# Side-chain replacements in a nanobody designed against a PqqD family protein

The target was a PqqD family protein from Bacteroidota.

Target sequence: MTGLKSVISHSPSVVTRKTGSEYVLVPIANNIADMNSVFTLNETGAFIWEQIDGKRNVEEIITELTKEYDIDITTAAADVMAFIEKMSKYLIIRE

Starting nanobody, numbered sequentially along the chain: QVQLQESGGGLVQAGGSLRLSCTTSGFTDDSYFISWFRQAPGEEREFVGAILVNSGYTNYADSVKGRFTISRDNAKNTFYLQMNSLKTEDTAVYYCARIGFENYSPKVDVWGQGTQVTVSS

Computed backbone of the complex, before any changes:
């Protein structure tokens, strides 16, 4: 189970391209871009993705979201955890 | 087993101060945070503030910002809610709660019993 102290990084199985305020993500399988699985992140998702740097733990990511959007911890925690669940195959989670 | 017990409630005059305590027992991991809620008669339970237990980062509902402060005393396994500049609308039962993460969903997994705070004019 991913906890508040877990450190998260981007998987090399996805490449990103930022377009304006959005990120376009292209999954990589066997060194080949999977163009059938291309997707975008909305503004909040893009912000969370940017905070995932292989150094921050989940608690630190929650803190950054609360500061950026001036929202309470409970709301930020829900958003971050939902993001991690949705994106889990594109993340490396260290316990 | 995880338990929370509030104490420190009572009657206080408007403009006064009161400190609530939330004593914890049975906590075996750090995959949670502590939140304070309150409920006035006939109203829904409302968020007051929270503390991330590892970093100590806190944040508060707009209605209490600048007046309420959450802190922790690890030696006593206790979280505090310091309430200053109390107003009559702060009258409520105050609860501490542990927010856990099951299935990537933050939910209250343990509630305290509650402690009454009454602010008189």
């Amino acid at each position: 189970m991913t906890g508040l102290k877990s450190v998260i990084s981007h998987s090399p199985s996805v490449v990103t391209r930022k377009t304006g305020s959005e990120y376009v993500l292209v999954p990589i399988a066997n060194n080949i871009a999977d163009m059938n699985s291309v997707f975008t992140l909305n503004e909040t998702g893009a912000f969370i993705w940017e905070q995932i740097d292989g150094k921050r733990n989940v608690e630190e990511i929650i803190t950054e979201l609360t500061k950026e959007y001036d929202i309470d911890i409970t709301t930020a925690a829900a958003d971050v955890m939902a993001f991690i669940e949705k994106m889990s195959k594109y993340l490396i989670i260290r316990e | 087993q995880v338990q929370l017990q509030e104490s420190g409630g009572g009657l206080v005059q408007a403009g006064g101060s009161l400190r609530l305590s939330c004593t914890t027992s049975g906590f075996t991991d750090d995959s949670y945070f502590i939140s304070w809620f309150r409920q006035a008669p006939g109203e829904e339970r409302e968020f007051v503030g929270a503390i991330l237990v590892n970093s100590g980062y806190t944040n508060y509902a707009d209605s209490v910002k600048g007046r309420f402060t959450i802190s922790r005393d690890n030696a006593k396994n206790t979280f505090y809610l310091q309430m200053n500049s109390l107003k009559t609308e702060d009258t409520a039962v105050y609860y501490c709660a542990r927010i856990g993460f099951e299935n990537y969903s933050p939910k209250v997994d343990v509630w305290g019993q509650g402690t009454q705070v009454t602010v008189s004019s």

All structures and changes in binding described here were predicted by computation, and none was measured.

## Y32L/N103S

The first design, Y32L/N103S, scored below the starting nanobody, which remained the template. Y32 in CDR1 had only grazed target L4, and N103 in CDR3 had brushed target M1 and E85. The variant could not be placed reliably on the target, a result that such marginal contacts did not explain.

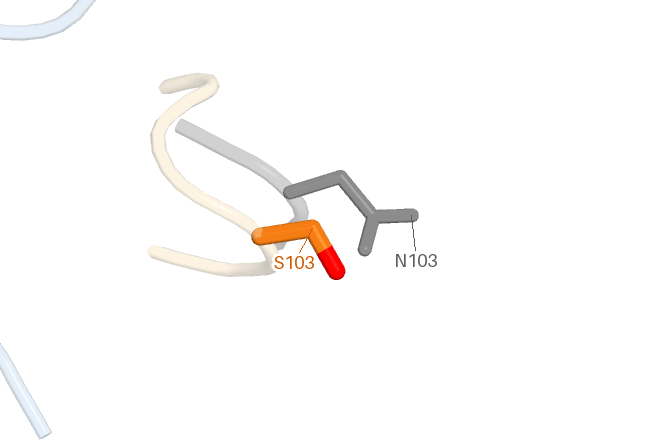
N103S, with the old side chain in gray and the new in orange; target residues, otherwise blue, lay too far away to be drawn. These views use one predicted model apiece and draw its polar contacts as dashes; some don't hold up in repeat predictions, and the text doesn't count them.

## S31D

With S31D in CDR1, the modelled interface improved greatly. Serine had made little contact with target G3 and L4, whereas aspartate rested against G3 and formed a hydrogen bond to the L4 backbone. A carboxylate is a good acceptor for a backbone amide, so it probably helped anchor CDR1 to this target loop. Elsewhere, target T66 lost its hydrogen bond to binder Y57 and gained contact with binder N59. This design became the template.

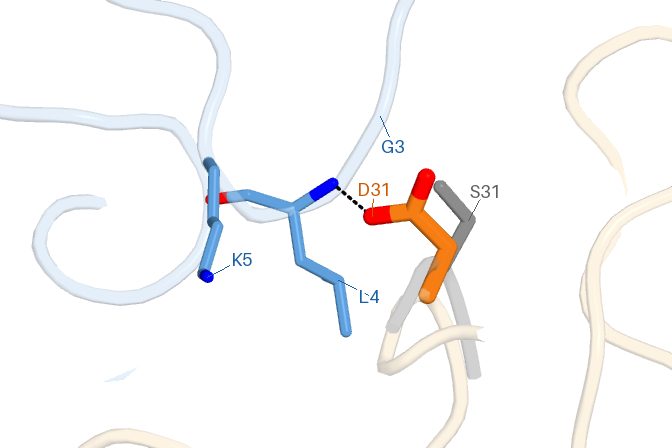
S31D beside target G3, L4 and K5.

## N59L

The CDR2 replacement N59L was predicted to be very harmful and was not kept. Asparagine had lain against target T66, D72 and I73 while hydrogen bonding to the backbone of I71 and I73. With leucine, no dependable binding arrangement emerged. Its bulkier, nonpolar tip may have fitted poorly against the exposed target backbone.

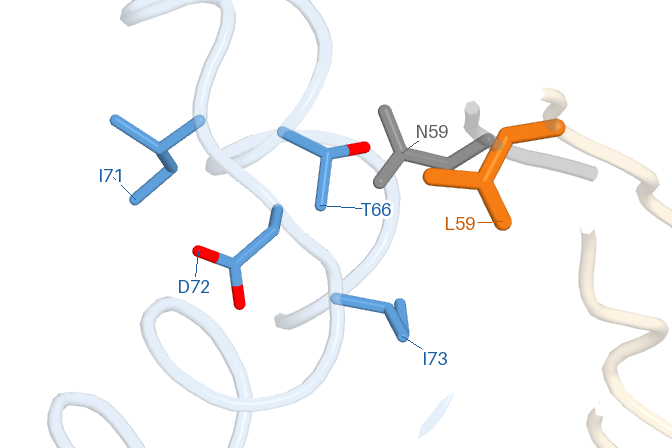
N59L with target T66, I71, D72 and I73.

## Y57F/S105R

Y57F/S105R came out ahead in the prediction and became the template. In CDR2, phenylalanine lay against target T63, T66, K67 and I73 just as tyrosine had, suggesting that the ring was sufficient there. Position 105 in CDR3 made no persistent contact as either serine or arginine. The contacts therefore neither explained the gain nor assigned it to one replacement.

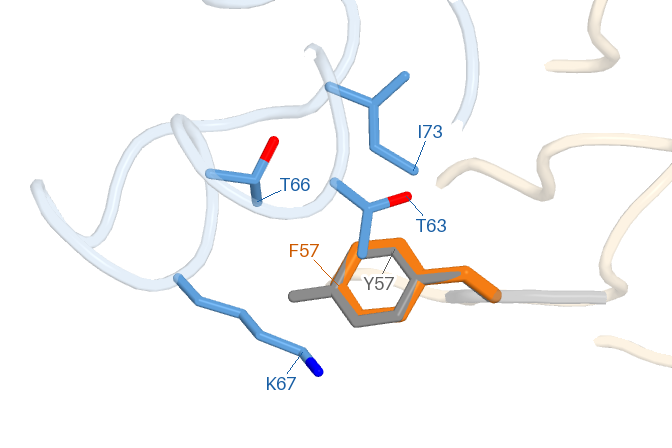
Y57F with target T63, T66, K67 and I73.

## F33I

The design carrying F33I in CDR1 was expected to be a stronger binder, and it was carried forward. Phenylalanine had spanned target I73, T74 and A77, while isoleucine touched only I73 of these. Binder L52, however, now reached target I62. The smaller side chain may have let the neighbouring hydrophobic residues settle more closely, despite covering less of the target itself.

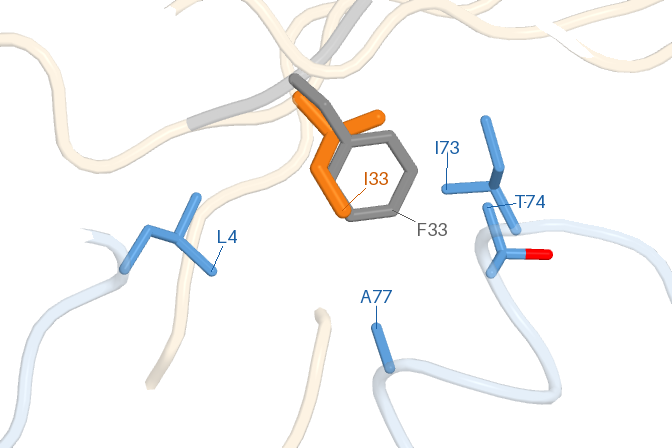
F33I near target L4, I73, T74 and A77.

## D30E/Y32M/I51D

Under D30E/Y32M/I51D, the modelled interface deteriorated sharply, and the template was retained. In CDR1, D30 had formed a salt bridge with target K5 and Y32 had skimmed target L4, while I51 in CDR2 had just reached target I73. The variant yielded no trustworthy complex. Position 51 usually points into the nanobody core, where a charge could disturb CDR2, but its effect was not isolated.

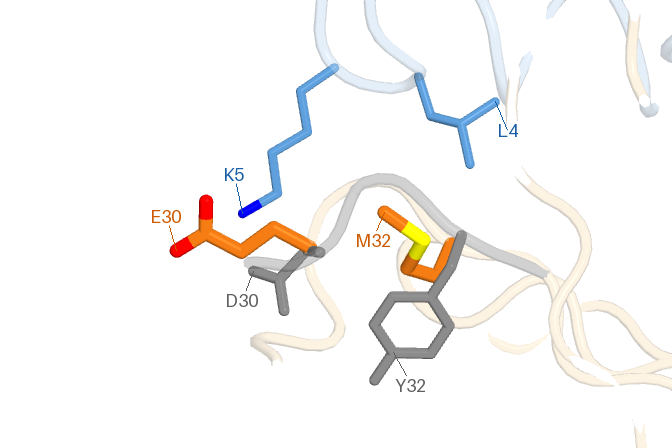
D30E and Y32M with target L4 and K5.

## N59Y/I99M

N59Y/I99M scored far below the template and was set aside. Tyrosine kept the hydrogen bond to the target I71 backbone and added bonds to D70, but gave up the contacts that asparagine had made with T66 and I73. In CDR3, methionine pressed against target T74, which isoleucine had only grazed. Meanwhile, binder I33 and A50 lost target I73, and binder L52 lost target I62. The large ring plausibly pushed the binder off this hydrophobic patch, a cost that new polar contacts could not repay.

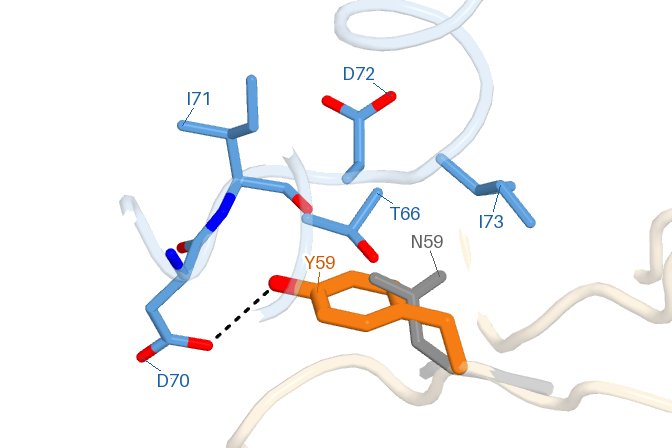
N59Y among target T66, D70, I71, D72 and I73.

## A50L/Y104V/P106K

The combination A50L/Y104V/P106K was expected to be a much weaker binder and was not adopted. A50 in CDR2 had sat against target I73. In CDR3, P106 had touched target A78, and Y104 had covered target T2, M81, I84 and E85, with a hydrogen bond to T2. The placement of the variant was too uncertain for new contacts to be read. Crowding at 50, lost aromatic surface at 104 and a charge at 106 could each have contributed.

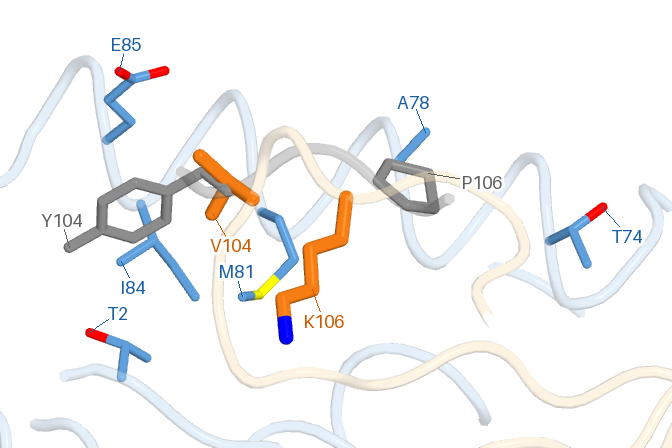
Y104V and P106K, superimposed on the template's pose, with target T2, T74, A78, M81, I84 and E85.

## Y104N

On its own, Y104N came out far behind in the prediction, so tyrosine stayed. Asparagine only brushed target T2 and M81, losing the hydrogen bond to T2 and the packing on I84 and E85. Binder L52 also parted from target I62. A short polar side chain apparently could not replace a broad ring lying along the target helix.

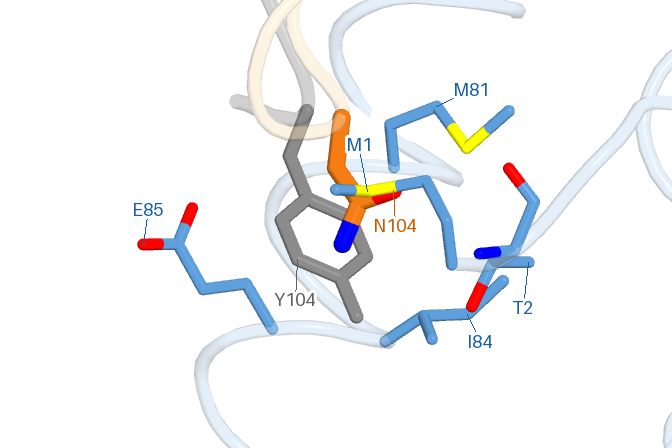
Y104N with target M1, T2, M81, I84 and E85.

## F57Y/N59D/G100S

F57Y/N59D/G100S was predicted to be harmless but no real advance, leaving the template unchanged. Tyrosine kept target T63 and I73, lost K67 and met T66 through a hydrogen bond. Aspartate at 59 retained only packing on target I73, and the salt bridge from binder K65 to target D70 disappeared. In CDR3, position 100 had no lasting contact before or after, while F101 gained target A78. Unless the other replacements compensated, the backbone hydrogen bonds of N59 were dispensable, which suggested that a compact polar shape mattered more.

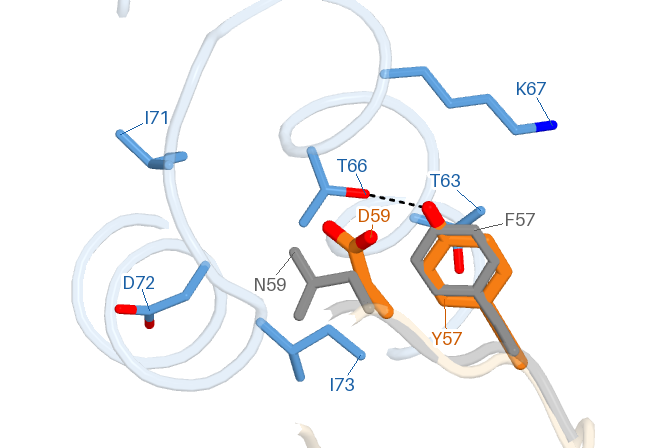
F57Y and N59D with target T63, T66, K67, I71, D72 and I73.

## P106E

The modelled interface deteriorated greatly with P106E, which was discarded. Glutamate touched target A78 as proline had, and binder D31 gained packing on target L4. In CDR2, however, L52 lost target I62 and N54 lost a backbone hydrogen bond to target E59. Proline restricts the backbone and may have held CDR3 in a shape that positioned the whole binder.

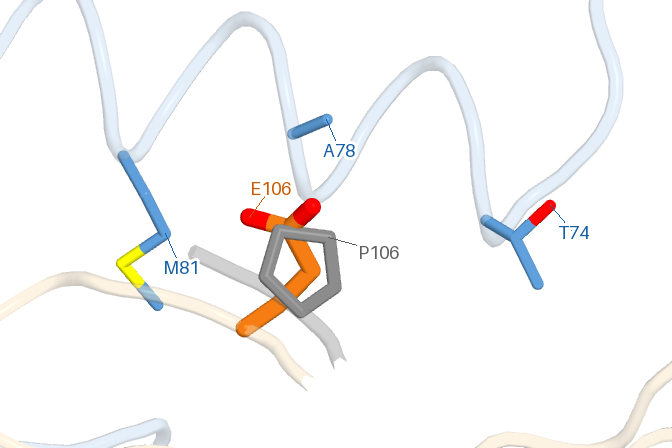
P106E near target T74, A78 and M81.

## N59W

N59W scored far below the template, which kept its asparagine. No credible bound arrangement replaced the earlier contacts with target T66 and the I71 to I73 stretch. Together with leucine and tyrosine, tryptophan supported the inference that this site had little room for bulk.

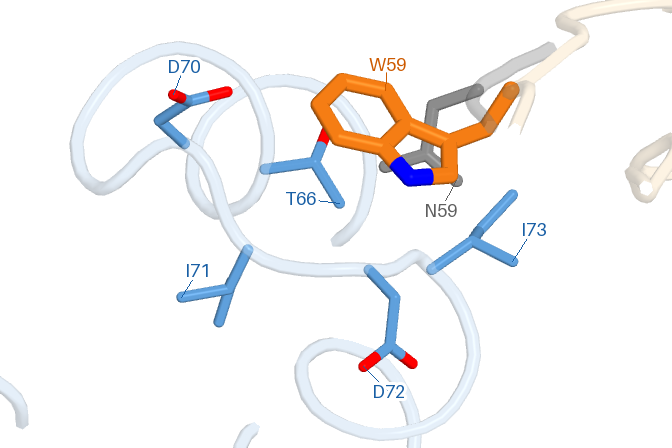
N59W among target T66, D70, I71, D72 and I73.

## N54S/S55M/F57N

The CDR2 replacements N54S/S55M/F57N were together predicted to be highly harmful and were dropped. S54 hydrogen bonded to target K5 and E59 but lacked the packing of asparagine. M55 touched target E59 and E60 without the hydrogen bonds that serine had made to E59. Binder N57 offered a hydrogen bond to target T63 in place of broad aromatic contact. In addition, binder D30 lost its salt bridge to target K5, and binder D31 approached the like charge of target E59. Lost packing and repulsion were both plausible causes, but no replacement could be singled out.

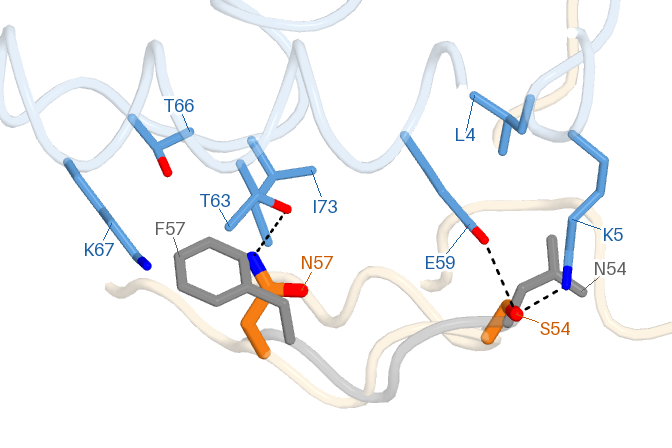
F57N and N54S with target L4, K5, E59, T63, T66, K67 and I73.

## S55K

S55K alone came out far behind in the prediction and was not retained. Lysine preserved the backbone hydrogen bond to target E59, lay against that residue and formed a salt bridge with target E60. The side-chain hydrogen bond from serine to E59 was lost, as was the contact between binder F57 and target K67. A small hydroxyl group seemed to suit this acidic site better than a long side chain, even one of complementary charge.

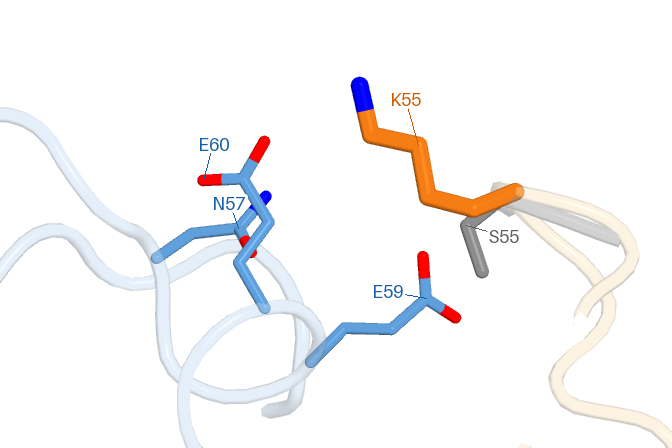
S55K beside target N57, E59 and E60.

## F101Y

With F101Y in CDR3, the nanobody was expected to be a weaker binder, and the template stood. Phenylalanine had touched target L4, A77 and M81, and tyrosine lost L4. Binder D31 and Y104 gained target L4 and I93 respectively, but the D30 salt bridge, the L52 contact with target I62 and the N54 backbone bond to target E59 all vanished. The added hydroxyl was probably hard to accommodate in this nonpolar patch.

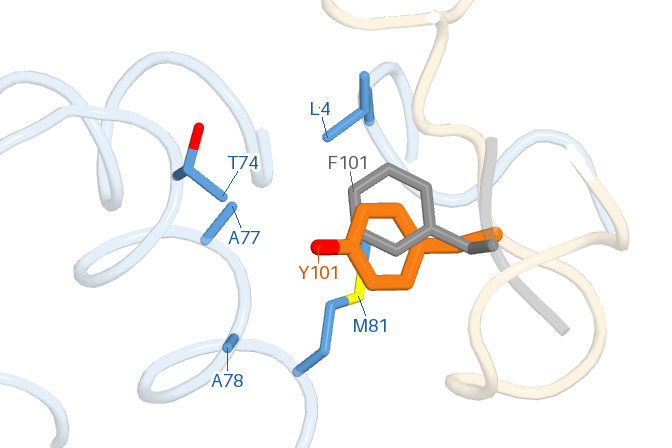
F101Y with target L4, T74, A77, A78 and M81.

## L52I/F57Y/F101I

L52I/F57Y/F101I was predicted to be helpful and became the template. I52 kept target E59 and I73 but not I62, Y57 exchanged packing on target T66 for a hydrogen bond, and I101 kept target L4 and M81 while binder P106 took up A77. Target K5 lost its salt bridge with binder D30 and its packing with N54, and instead met binder D31, which left target G3. These conservative replacements may have improved the overall fit, although their separate shares were unknown.

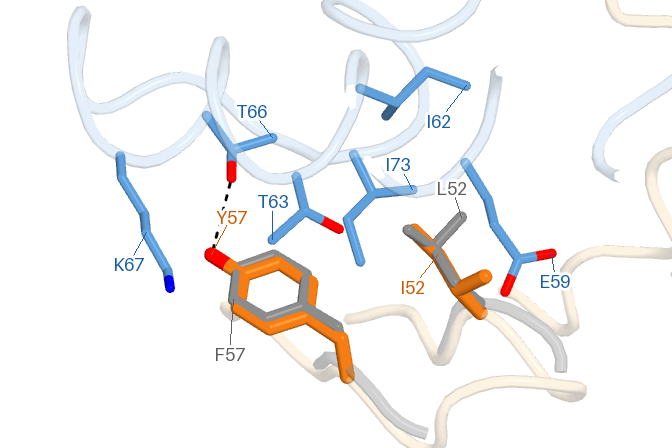
F57Y and L52I with target E59, I62, T63, T66, K67 and I73.

## Y57F/Y104I

Y57F/Y104I scored far below the template and was not carried forward. Phenylalanine traded the hydrogen bond to target T66 for packing. Y104 had covered target T2, I84 and E85, whereas isoleucine reached only M81 and E85. New contacts from binder N59 to target T66 and from binder I101 to target G3 did not compensate. Since F57 had served in earlier templates and every design lacking Y104 had fared badly, Y104I was the likelier cause.

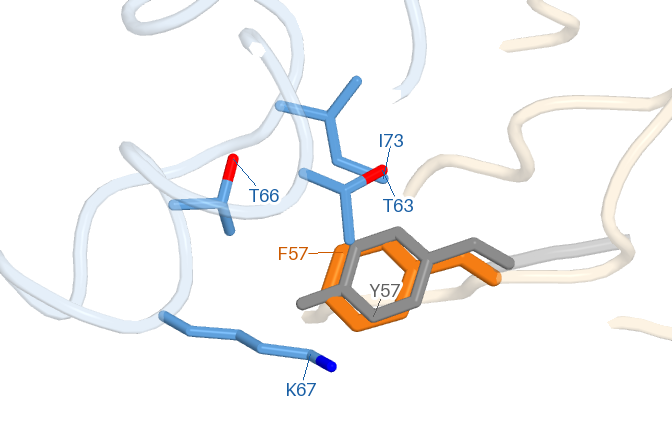
Y57F beside target T63, T66, K67 and I73.

## S31D/F33I/L52I/F101I/S105R

The best design overall was the one produced by L52I/F57Y/F101I. It differed from the start by S31D/F33I/L52I/F101I/S105R, position 57 having returned to tyrosine, and it was expected to be a much stronger binder.

Final sequence: QVQLQESGGGLVQAGGSLRLSCTTSGFTDDDYIISWFRQAPGEEREFVGAIIVNSGYTNYADSVKGRFTISRDNAKNTFYLQMNSLKTEDTAVYYCARIGIENYRPKVDVWGQGTQVTVSS

Its interface was predicted with confidence. In this model, binder R105 formed a salt bridge with target E85, not seen when the arginine was introduced, and binder D31 lay against target K5. From the framework, F47 touched target D72 and K65 paired with target D70, although the like charge of binder D62 was also near D70.

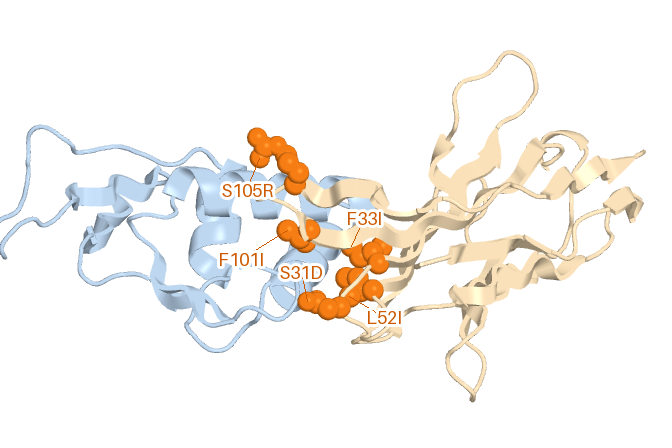
The final complex, with the target in pale blue, the binder in pale orange and side chains that differ from the start as orange spheres.

## What the predictions favored

The predictions favored a binder that surrounded target I73 with closely fitting side chains: isoleucine at 33 and 52, alanine at 50, and an aromatic ring at 57, where either tyrosine or phenylalanine served. Binder position 59 called for a compact polar residue, asparagine or possibly aspartate. Serine at 55 suited target E59, and aspartate at 31 suited the target's N-terminal loop. In CDR3, the preferred residues were a nonpolar side chain at 101 against target L4 and M81, tyrosine at 104 across target I84 and E85, and proline at 106 by target A77 and A78. Arginine at 105 was compatible, though never tested alone.

The predictions disfavored bulk at 59, long side chains at 55, a ring hydroxyl at 101, smaller residues at 104 and charged residues in place of P106. An added hydrogen bond or salt bridge was no assurance of a predicted gain when it came at the expense of the existing fit.